An arginine stood on one strand of the target's binding site, offering a positive tip for salt bridges and a long stem to pack against. Around it lay isoleucines, a glutamate and nearby loops. The target was an HMA domain-containing protein from Solitalea, possibly just one domain of it, and the binder was a nanobody. These structures and outcomes were computed, so experiments might tell a different story.

Target sequence: MSTLLQNRTIHIFKTNIHDQPDVNAIASALNNLPGILKWNVAIDDCDKILRIESTQTEPDEYIDLVKTLGYSCEELTF

Starting nanobody: QVQLVETGGGLVQPGGSLRLSCTASGFTSDDDLMTWYRQAPGKQRELVAVIILENDKTNYTDSVRGRFTISRDNTKNMVYLQMNSLKPEDTAVYYCNVFGDDSWGQGTQVTVSS

Co-folded model of the target and the binder:
């Protein structure tokens, strides 16, 4: 195992991922992407926040993927 | 299992200030995003503020930006929400949470009333 620090970026998005079936639909796409360490969606809030922990610093791939699956996706920038 | 205790709520006049505190225990090295949420009567819980534990970067929902400040004490398991320039629409029960965790504390009531 590496002892080096890895850069990890937390990406946070407002979405319209409404319920568990919607979460399941994006899971098959997200779980296949290299570089994603962890992700989850808070479907119980009004913003449907998607959180992705990733080794990538740019969110564009994730935004494009979620939009391609038919959901809205806007990054909350830090 | 994460355990959360929120304190610091109360009754204040519009324009007043409160500081909320959150004591968190039981989270792991995989937990990296602490949040404040609020829930007004008859509404869904909504995100207020987030802090990334790795680097203390923060963000806020638009309705509180510039008025609320999330922070934490690195030497303690404490997360804070400083609320300034409070408005009646900020009236809600406020909860802290580790993002994505199903366990919620009792929350702390904030009431802003003239």
């Amino acid at each position: 195992m590496s002892t080096l620090l890895q850069n990890r970026t937390i990406h946070i998005f407002k979405t319209n991922i409404h319920d568990q079936p919607d979460v399941n639909a994006i899971a098959s796409a997200l779980n296949n992407l290299p570089g994603i360490l962890k992700w989850n969606v808070a479907i119980d809030d009004c913003d449907k926040i998607l959180r992705i922990e990733s080794t990538q610093t740019e969110p564009d791939e994730y935004i494009d993927l979620v939009k391609t699956l038919g959901y809205s996706c806007e990054e909350l920038t830090f | 299992q994460v355990q959360l205790v929120e304190t610091g709520g109360g009754l204040v006049q519009p324009g007043g200030s409160l500081r909320l505190s959150c004591t968190a225990s039981g989270f792991t090295s995989d937990d990296d995003l602490m949040t404040w949420y609020r829930q007004a009567p008859g509404k869904q819980r909504e995100l207020v503020a987030v802090i990334i534990l790795e680097n203390d970067k923060t963000n806020y929902t638009d309705s509180v930006r510039g008025r609320f400040t999330i922070s934490r004490d690195n030497t303690k398991n404490m997360v804070y929400l400083q609320m300034n320039s409070l408005k009646p629409e900020d009236t809600a029960v406020y909860y802290c949470n580790v993002f994505g965790d199903d366990s919620w504390g009792q929350g702390t009531q904030v009431t802003v009333s003239s």

Numbering ran sequentially along each chain, without an antibody scheme, making that arginine the target's Arg51. At the outset, the binder's CDR loops met the target's strands and tail, while its framework residues Tyr37, Gln44, Arg45 and Leu47 lay against the target's Asp45, Cys46 and Ile49. Every swap was made in the binder, and each mutant was compared with the parent sequence, meaning the best design up to then.

## Mutant 1: Asp31 and Phe99

We began with Asp31 to His in CDR1 and Phe99 to Tyr in CDR3. Asp31 had no steady partner, while Phe99 packed against the target's Asn40, Ala42, Ile49 and Arg51. The prediction was a probable impairment. No reliable pose emerged, so we could not see whether the added hydroxyl or the histidine was responsible.

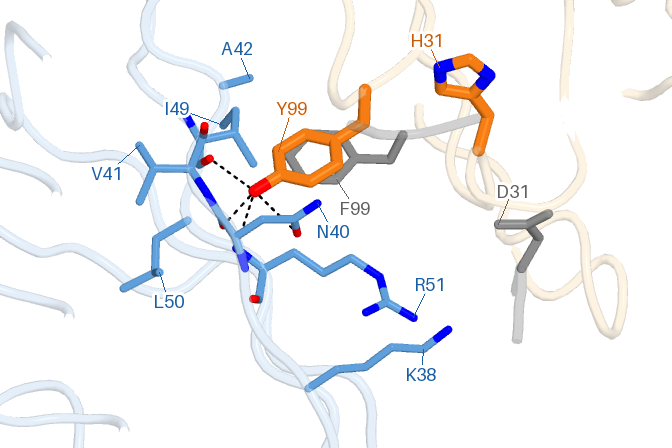
Phe99 to Tyr and Asp31 to His near the target's Lys38, Asn40 and Arg51, with old side chains gray, new ones orange and target residues blue. These views use one predicted model apiece and draw its polar contacts as dashes; the text follows the consensus of the predictions, so the two can differ.

## Mutant 2: Asp30 and Ile52

Next came Asp30 to Asn and, in CDR2, Ile52 to Tyr. Asp30 made a backbone hydrogen bond with the target's Lys38, and Ile52 touched its Ile10 and Phe78. Predicted binding decreased. The placement was uncertain, though tyrosine may have crowded that hydrophobic patch.

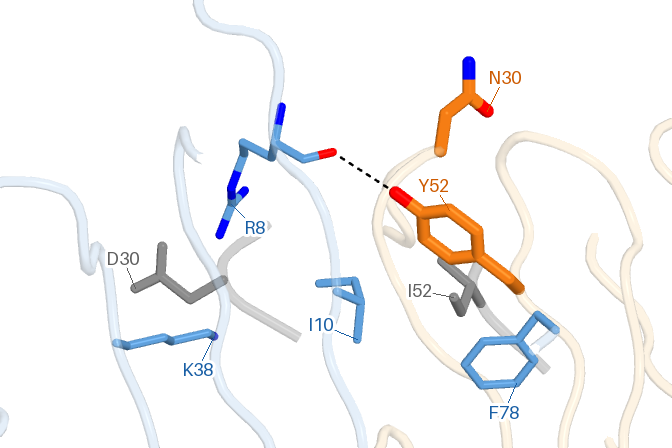
Ile52 to Tyr and Asp30 to Asn, with the target's Ile10, Lys38 and Phe78.

## Mutant 3: Thr28 and Asp32

Thr28 to Ile accompanied Asp32 to Asn, both in CDR1. Thr28 had no lasting contact; Asp32 formed a salt bridge with the target's Arg51, close to the like charge of its Glu53. Modelled affinity seemed lower than the parent's. Without a dependable pose, the lost charge pair was only a suspect.

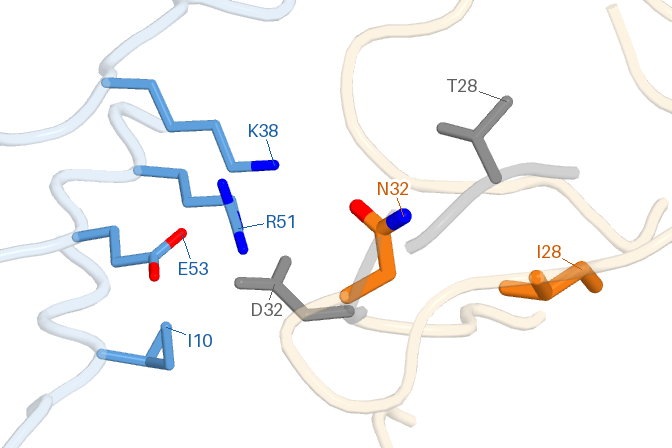
Asp32 to Asn and Thr28 to Ile, with the target's Lys38, Arg51 and Glu53.

## Mutant 4: Asp32 and Ile52

Asp32 to Asn returned with Ile52 to Ala, altering the residues that met the target's Arg51 and its Ile10 and Phe78. Computed binding was worse than the parent's. No pose could be trusted, but alanine would plausibly cover less of the hydrophobic surface.

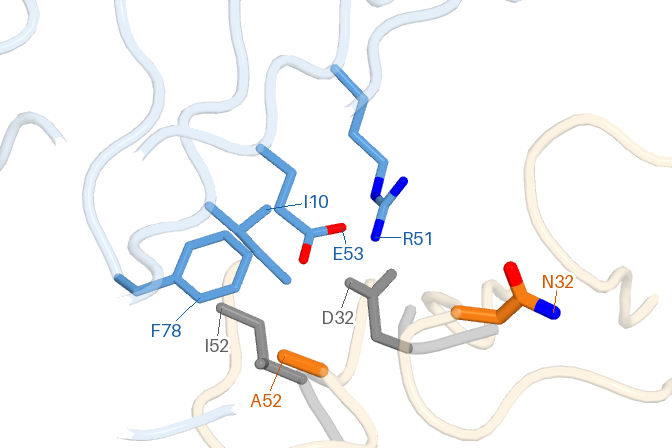
Asp32 to Asn and Ile52 to Ala, with the target's Ile10, Arg51 and Phe78.

## Mutant 5: Asp32 and Lys57

Here we had Asp32 to Tyr, at the salt bridge, and Lys57 to Tyr, at a CDR2 residue that only grazed the target's Phe78. The model indicated a likely setback. It settled on no clear arrangement, leaving the effect of each ring unknown.

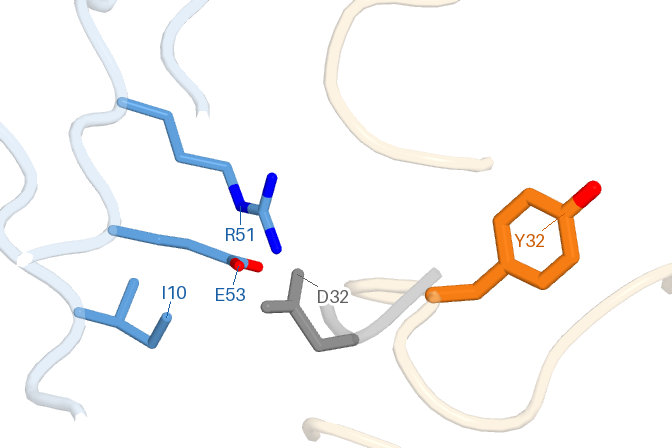
Asp32 to Tyr, with the target's Ile10, Arg51 and Glu53.

## Mutant 6: Asp30 and Asp31

Asp30 to Ser and Asp31 to Lys changed neighbours, of which only Asp30 held the target, at Lys38. The expected change in binding was a decrease. The pose was unresolved; perhaps a less negative loop was a poorer match for the target's nearby lysine and arginines.

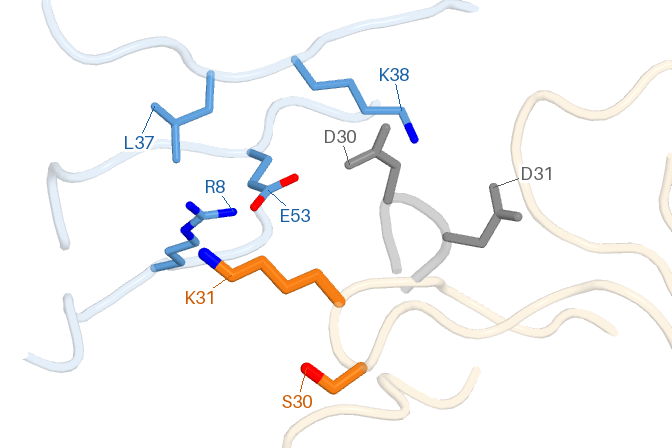
Asp30 to Ser and Asp31 to Lys, laid onto the earlier design's pose, with the target's Arg8, Lys38 and Glu53.

## Mutant 7: Ile52 and Phe99

Ile52 to Tyr and Phe99 to Leu altered two packing residues, one on the target's Ile10 and Phe78, the other on the patch around its Ala42 and Ile49. Predicted affinity appeared to fall below the parent's. With no convincing pose, either change of shape could have been the cause.

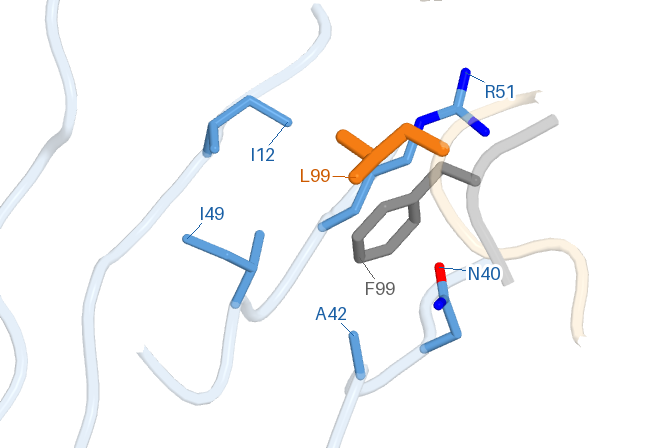
Phe99 to Leu, with the target's Asn40, Ala42, Ile49 and Arg51.

## Mutant 8: Asp32 and Phe99

Asp32 to Tyr and Phe99 to Tyr replaced two residues that both touched the target's Arg51. This mutant was predicted to bind less well than the parent. Its position remained uncertain, though disturbing two partners of one arginine may have been costly.

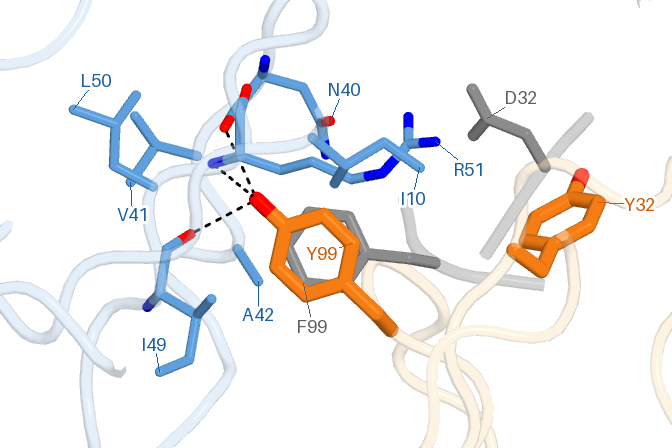
Phe99 to Tyr and Asp32 to Tyr, with the target's Ile10, Asn40 and Arg51.

## Mutant 9: Asp30 and Asp32

Asp30 to Ser and Asp32 to Phe removed the acids that met the target's Lys38 and Arg51. The computed verdict was probable harm. No firm pose appeared, but phenylalanine could offer neither a charge nor a side-chain hydrogen bond to those polar surroundings.

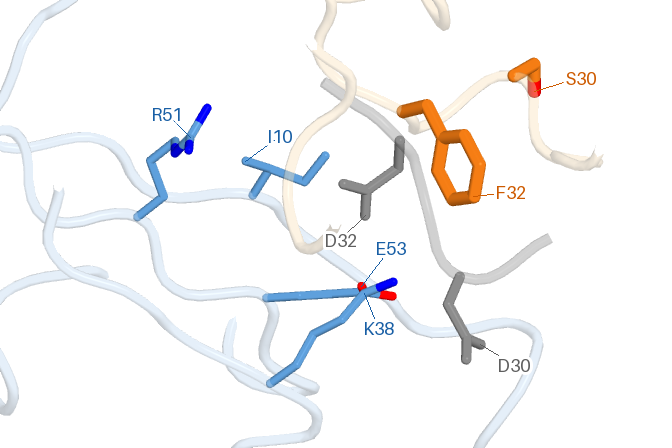
Asp32 to Phe and Asp30 to Ser, with the target's Lys38, Arg51 and Glu53.

## Mutant 10: Glu54 and Phe99

Glu54 to Asp shortened a CDR2 residue that brushed the target's Arg8, while Phe99 to Tyr revisited the ring beside its Ile49. Modelled binding went down, with no credible pose. Every mutant carrying Tyr99 had fared this way, casting suspicion on the hydroxyl, although it was never tested alone.

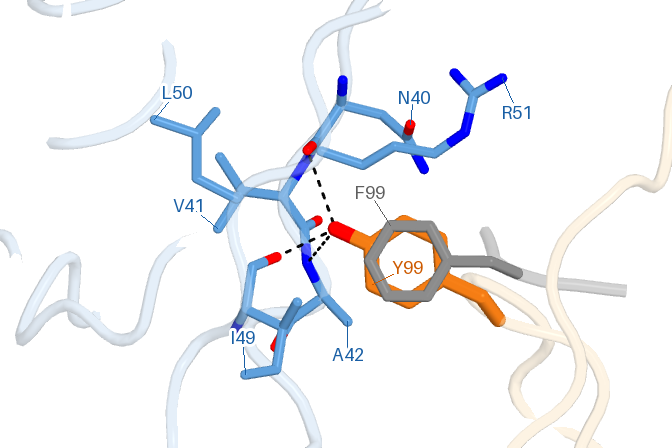
Phe99 to Tyr, with the target's Asn40, Ala42, Ile49 and Arg51.

## Mutant 11: Leu33 and Phe99

Leu33 to Ser in CDR1 came with Phe99 to Gln. Leu33 rested on the target's Ile12 and Arg51, and Phe99 shared that arginine. Affinity looked lower than the parent's in the prediction. The model could not place this mutant securely; making both residues polar presumably sacrificed hydrophobic packing.

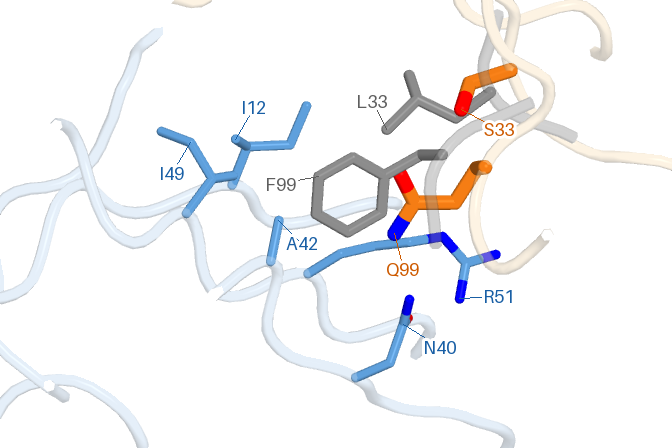
Phe99 to Gln and Leu33 to Ser, laid onto the earlier design's pose, with the target's Ile12, Ile49 and Arg51.

## Mutant 12: Val50 and Asn59

Val50 to Ile and Asn59 to Trp both lay in CDR2. Each old residue touched the target's Phe78, and Asn59 also hydrogen-bonded to the backbone of its Thr77. Predicted binding was better than the parent's, so both swaps were carried forward.

Ile50 kept its contact, while Trp59 traded the hydrogen bond for packing on the target's Leu76 as well as Phe78. The binder's Ile52 let go of the target's Ile10. Larger hydrophobic side chains probably covered the target's tail better, though their contributions could not be separated here.

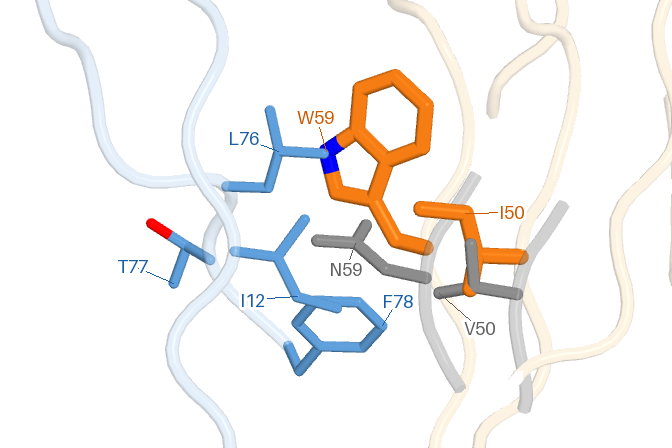
Asn59 to Trp and Val50 to Ile, with the target's Leu76, Thr77 and Phe78.

## Mutant 13: Asp32 and Ile52

We then saw Asp32 to Asn with Ile52 to Leu. In this parent, Asp32 scarcely reached the target's Arg51, and Ile52 leaned on its Phe78. The prediction was a probable wash, and the parent stayed.

Asn32 packed on the target's Ile10 and hydrogen-bonded to its Arg51 and Glu53, while Leu52 retained Phe78. Apparently the charge at position 32 was dispensable in this setting, where the salt bridge had already faded.

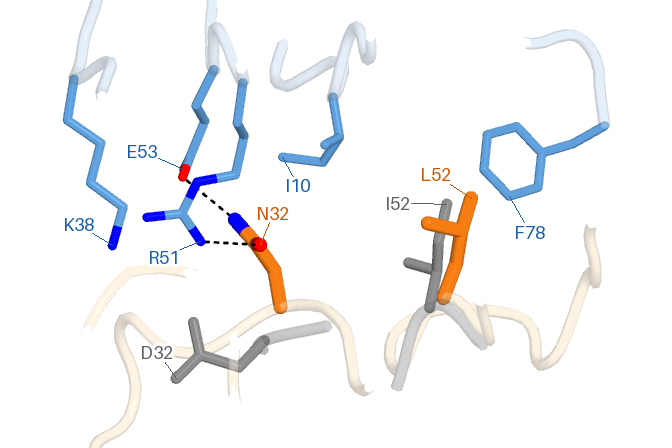
Asp32 to Asn and Ile52 to Leu, with the target's Ile10, Arg51, Glu53 and Phe78.

## Mutant 14: Phe99 and Gly100

Phe99 to Pro and Gly100 to Trp changed adjacent CDR3 residues. Phe99 still covered the target's Asn40, Ala42, Ile49 and Arg51, whereas Gly100 hardly met Asn40. Computed binding showed a large increase, and this became the parent sequence.

Pro99 packed on the target's Arg51 and made a backbone hydrogen bond with its Asn40. Trp100 spread across two target strands, touching Lys38, Trp39, Asn40, Arg51, Ile52 and Glu53. The binder's Leu33 exchanged the target's Arg51 for Ile10, and its Ile50 reached the target's Ile12. The broad indole probably covered surface that glycine had left bare, while proline may have stiffened the loop, but the credit belonged to the pair.

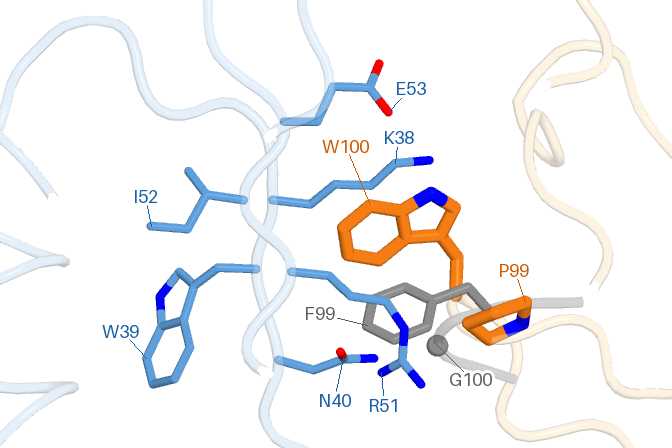
Gly100 to Trp and Phe99 to Pro, with the old binder laid onto the new pose beside the target's Lys38, Trp39, Asn40 and Arg51.

## Mutant 15: Thr58 and Trp59

Thr58 to Ala and Trp59 to Val trimmed CDR2. Thr58 skimmed the target's Phe78, and Trp59 now lay against its Lys14, Leu76 and Phe78. Expected affinity was apparently below the parent's, and neither swap was kept.

Ala58 remained marginal, and Val59 held Leu76 and Phe78 but missed Lys14. The binder's Leu33, Ile50 and Trp100 also lost some packing, suggesting that the smaller side chains loosened the wider fit.

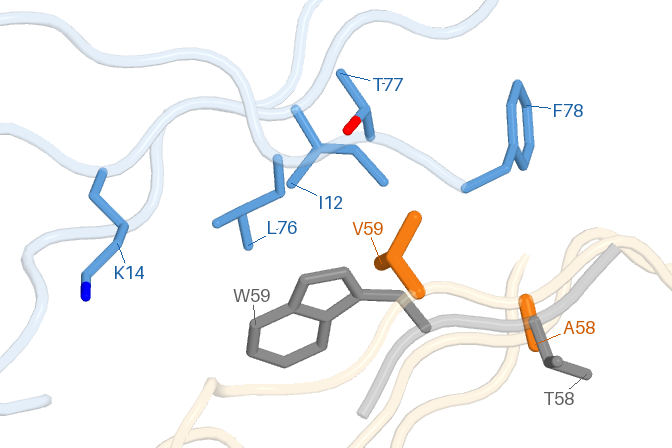
Trp59 to Val and Thr58 to Ala, with the target's Lys14, Leu76 and Phe78.

## Mutant 16: Asp30 and Trp59

Asp30 to Glu joined Trp59 to Leu. Asp30 had a salt bridge to the target's Arg8 alongside its backbone bond with Lys38; Trp59 spanned the target's Lys14, Leu76 and Phe78. Modelled binding was weaker than the parent's, so the parent remained.

Glu30 kept the backbone bond and moved its salt bridge to Lys38. Leu59 touched the target's Ile12 and Phe78. The binder's Ile52 regained the target's Ile10, but its Asp32, Leu33 and Ile50 shed contacts. Together with the valine result, this hinted that position 59 needed a broad ring.

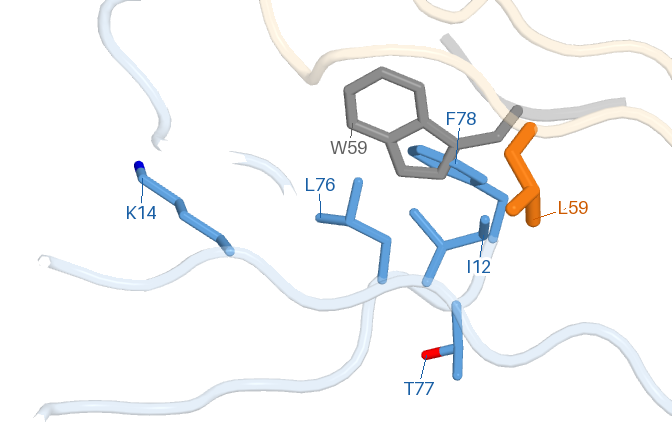
Trp59 to Leu, with the target's Ile12, Lys14, Leu76 and Phe78.

## Mutant 17: Thr35 and Lys57

Thr35 to Asp in CDR1 came with Lys57 to Glu. Thr35 had no regular partner, and Lys57 now packed on the target's Phe78. The model pointed to a probable improvement, and both swaps entered the parent sequence.

Asp35 formed a salt bridge with the target's Arg51, while Glu57 packed on its Met1 and Thr3 and hydrogen-bonded to Thr3. The binder's Ile52 picked up the target's Thr3 and Leu5, and its Asp32 paired with the target's Arg8. Packing was lost from the binder's Ile50 and Ile52 to Phe78, and from Leu33 to Ile12. The new charge pairs and the hold on the target's first strand presumably outweighed those losses.

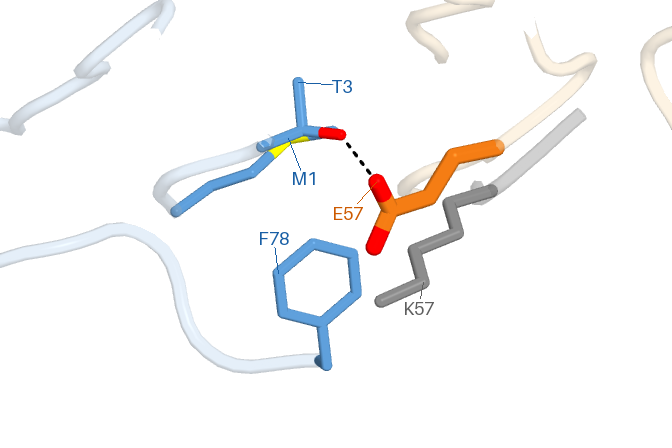
Lys57 to Glu, with the target's Met1, Thr3 and Phe78.

## Mutant 18: Ile50 and Asn97

Ile50 to Lys and, in CDR3, Asn97 to Lys added positive charges. Ile50 sat on the target's Ile12, while Asn97 had no stable contact. Predicted binding dropped sharply, and the swaps were discarded. No reliable pose remained. Lysine may have been ill suited to that hydrophobic spot, and either charge might have repelled the target's Arg51.

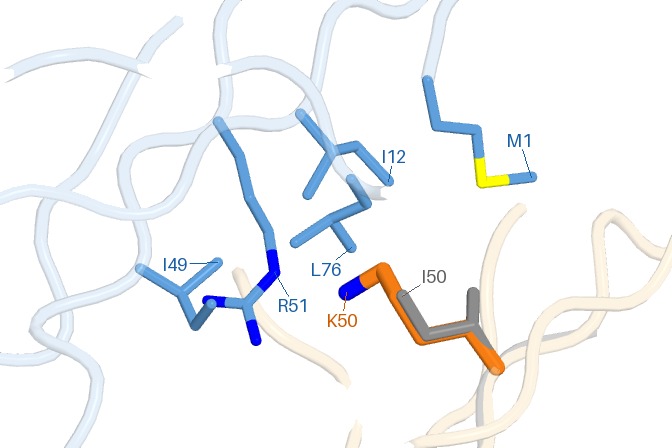
Ile50 to Lys, laid onto the earlier design's pose, with the target's Ile12, Ile49 and Arg51.

## Mutant 19: Asp32 and Glu57

Asp32 to Gln and Glu57 to Tyr replaced two acids. Asp32 paired with the target's Arg8 and packed on its Ile10, still near Glu53; Glu57 held the target's Met1 and Thr3. Computed affinity seemed lower than the parent's, and the parent stood.

Gln32 only brushed Ile10, and Tyr57 packed on the target's Phe78 instead. Relief from repulsion by Glu53 apparently did not repay the lost salt bridge and hydrogen bond.

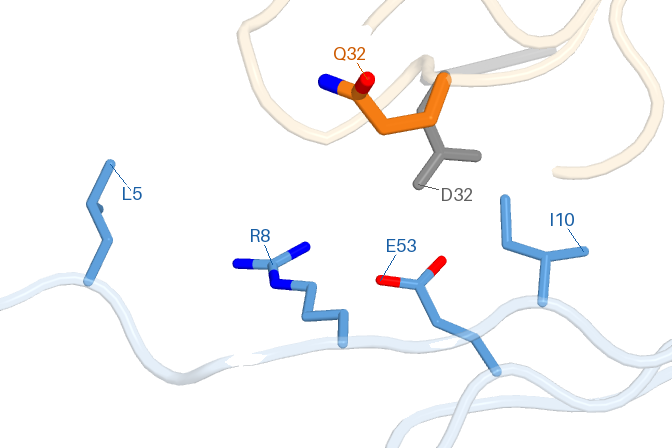
Asp32 to Gln, with the target's Arg8, Ile10 and Glu53.

## What the target asked for

The best design was mutant 17, predicted to bind far better than the start, with a confidently modelled interface. It carried Thr35 to Asp, Val50 to Ile, Lys57 to Glu, Asn59 to Trp, Phe99 to Pro and Gly100 to Trp.

Final nanobody: QVQLVETGGGLVQPGGSLRLSCTASGFTSDDDLMDWYRQAPGKQRELVAIIILENDETWYTDSVRGRFTISRDNTKNMVYLQMNSLKPEDTAVYYCNVPWDDSWGQGTQVTVSS

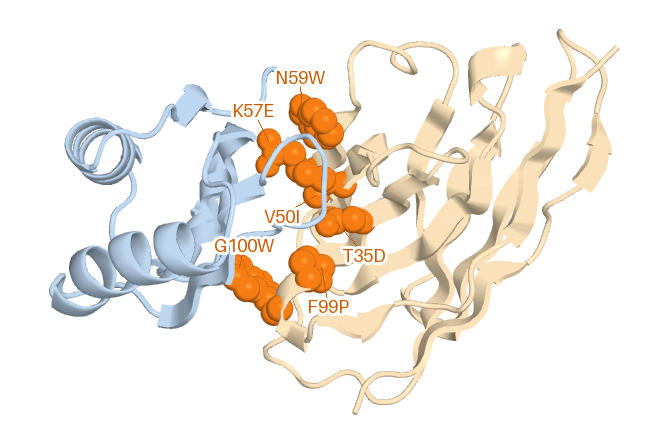
The whole final complex, with the target pale blue, the binder pale orange and side chains that differ from the start as orange spheres.

The predictions favored broad aromatic side chains at two binder positions: Trp100, beside Pro99, across the strands bearing the target's Asn40 and Arg51, and Trp59 against the target's Met1 and Leu76. They favored acids facing the target's arginines, with Asp35 at Arg51 and Asp32 and Glu54 at Arg8, plus a hydrogen-bond acceptor at position 57 for the target's Thr3. Aliphatic residues at binder positions 33, 50 and 52 covered the target's Leu5, Ile10 and Ile12, while the unaltered framework held its Asp45, Cys46 and Ile49.

Because swaps always came in pairs, the warnings were tentative. The predictions argued against shrinking Trp59, putting rings at positions 32 or 52, or tyrosine at 99, and most strongly against adding lysines at 50 and 97 together.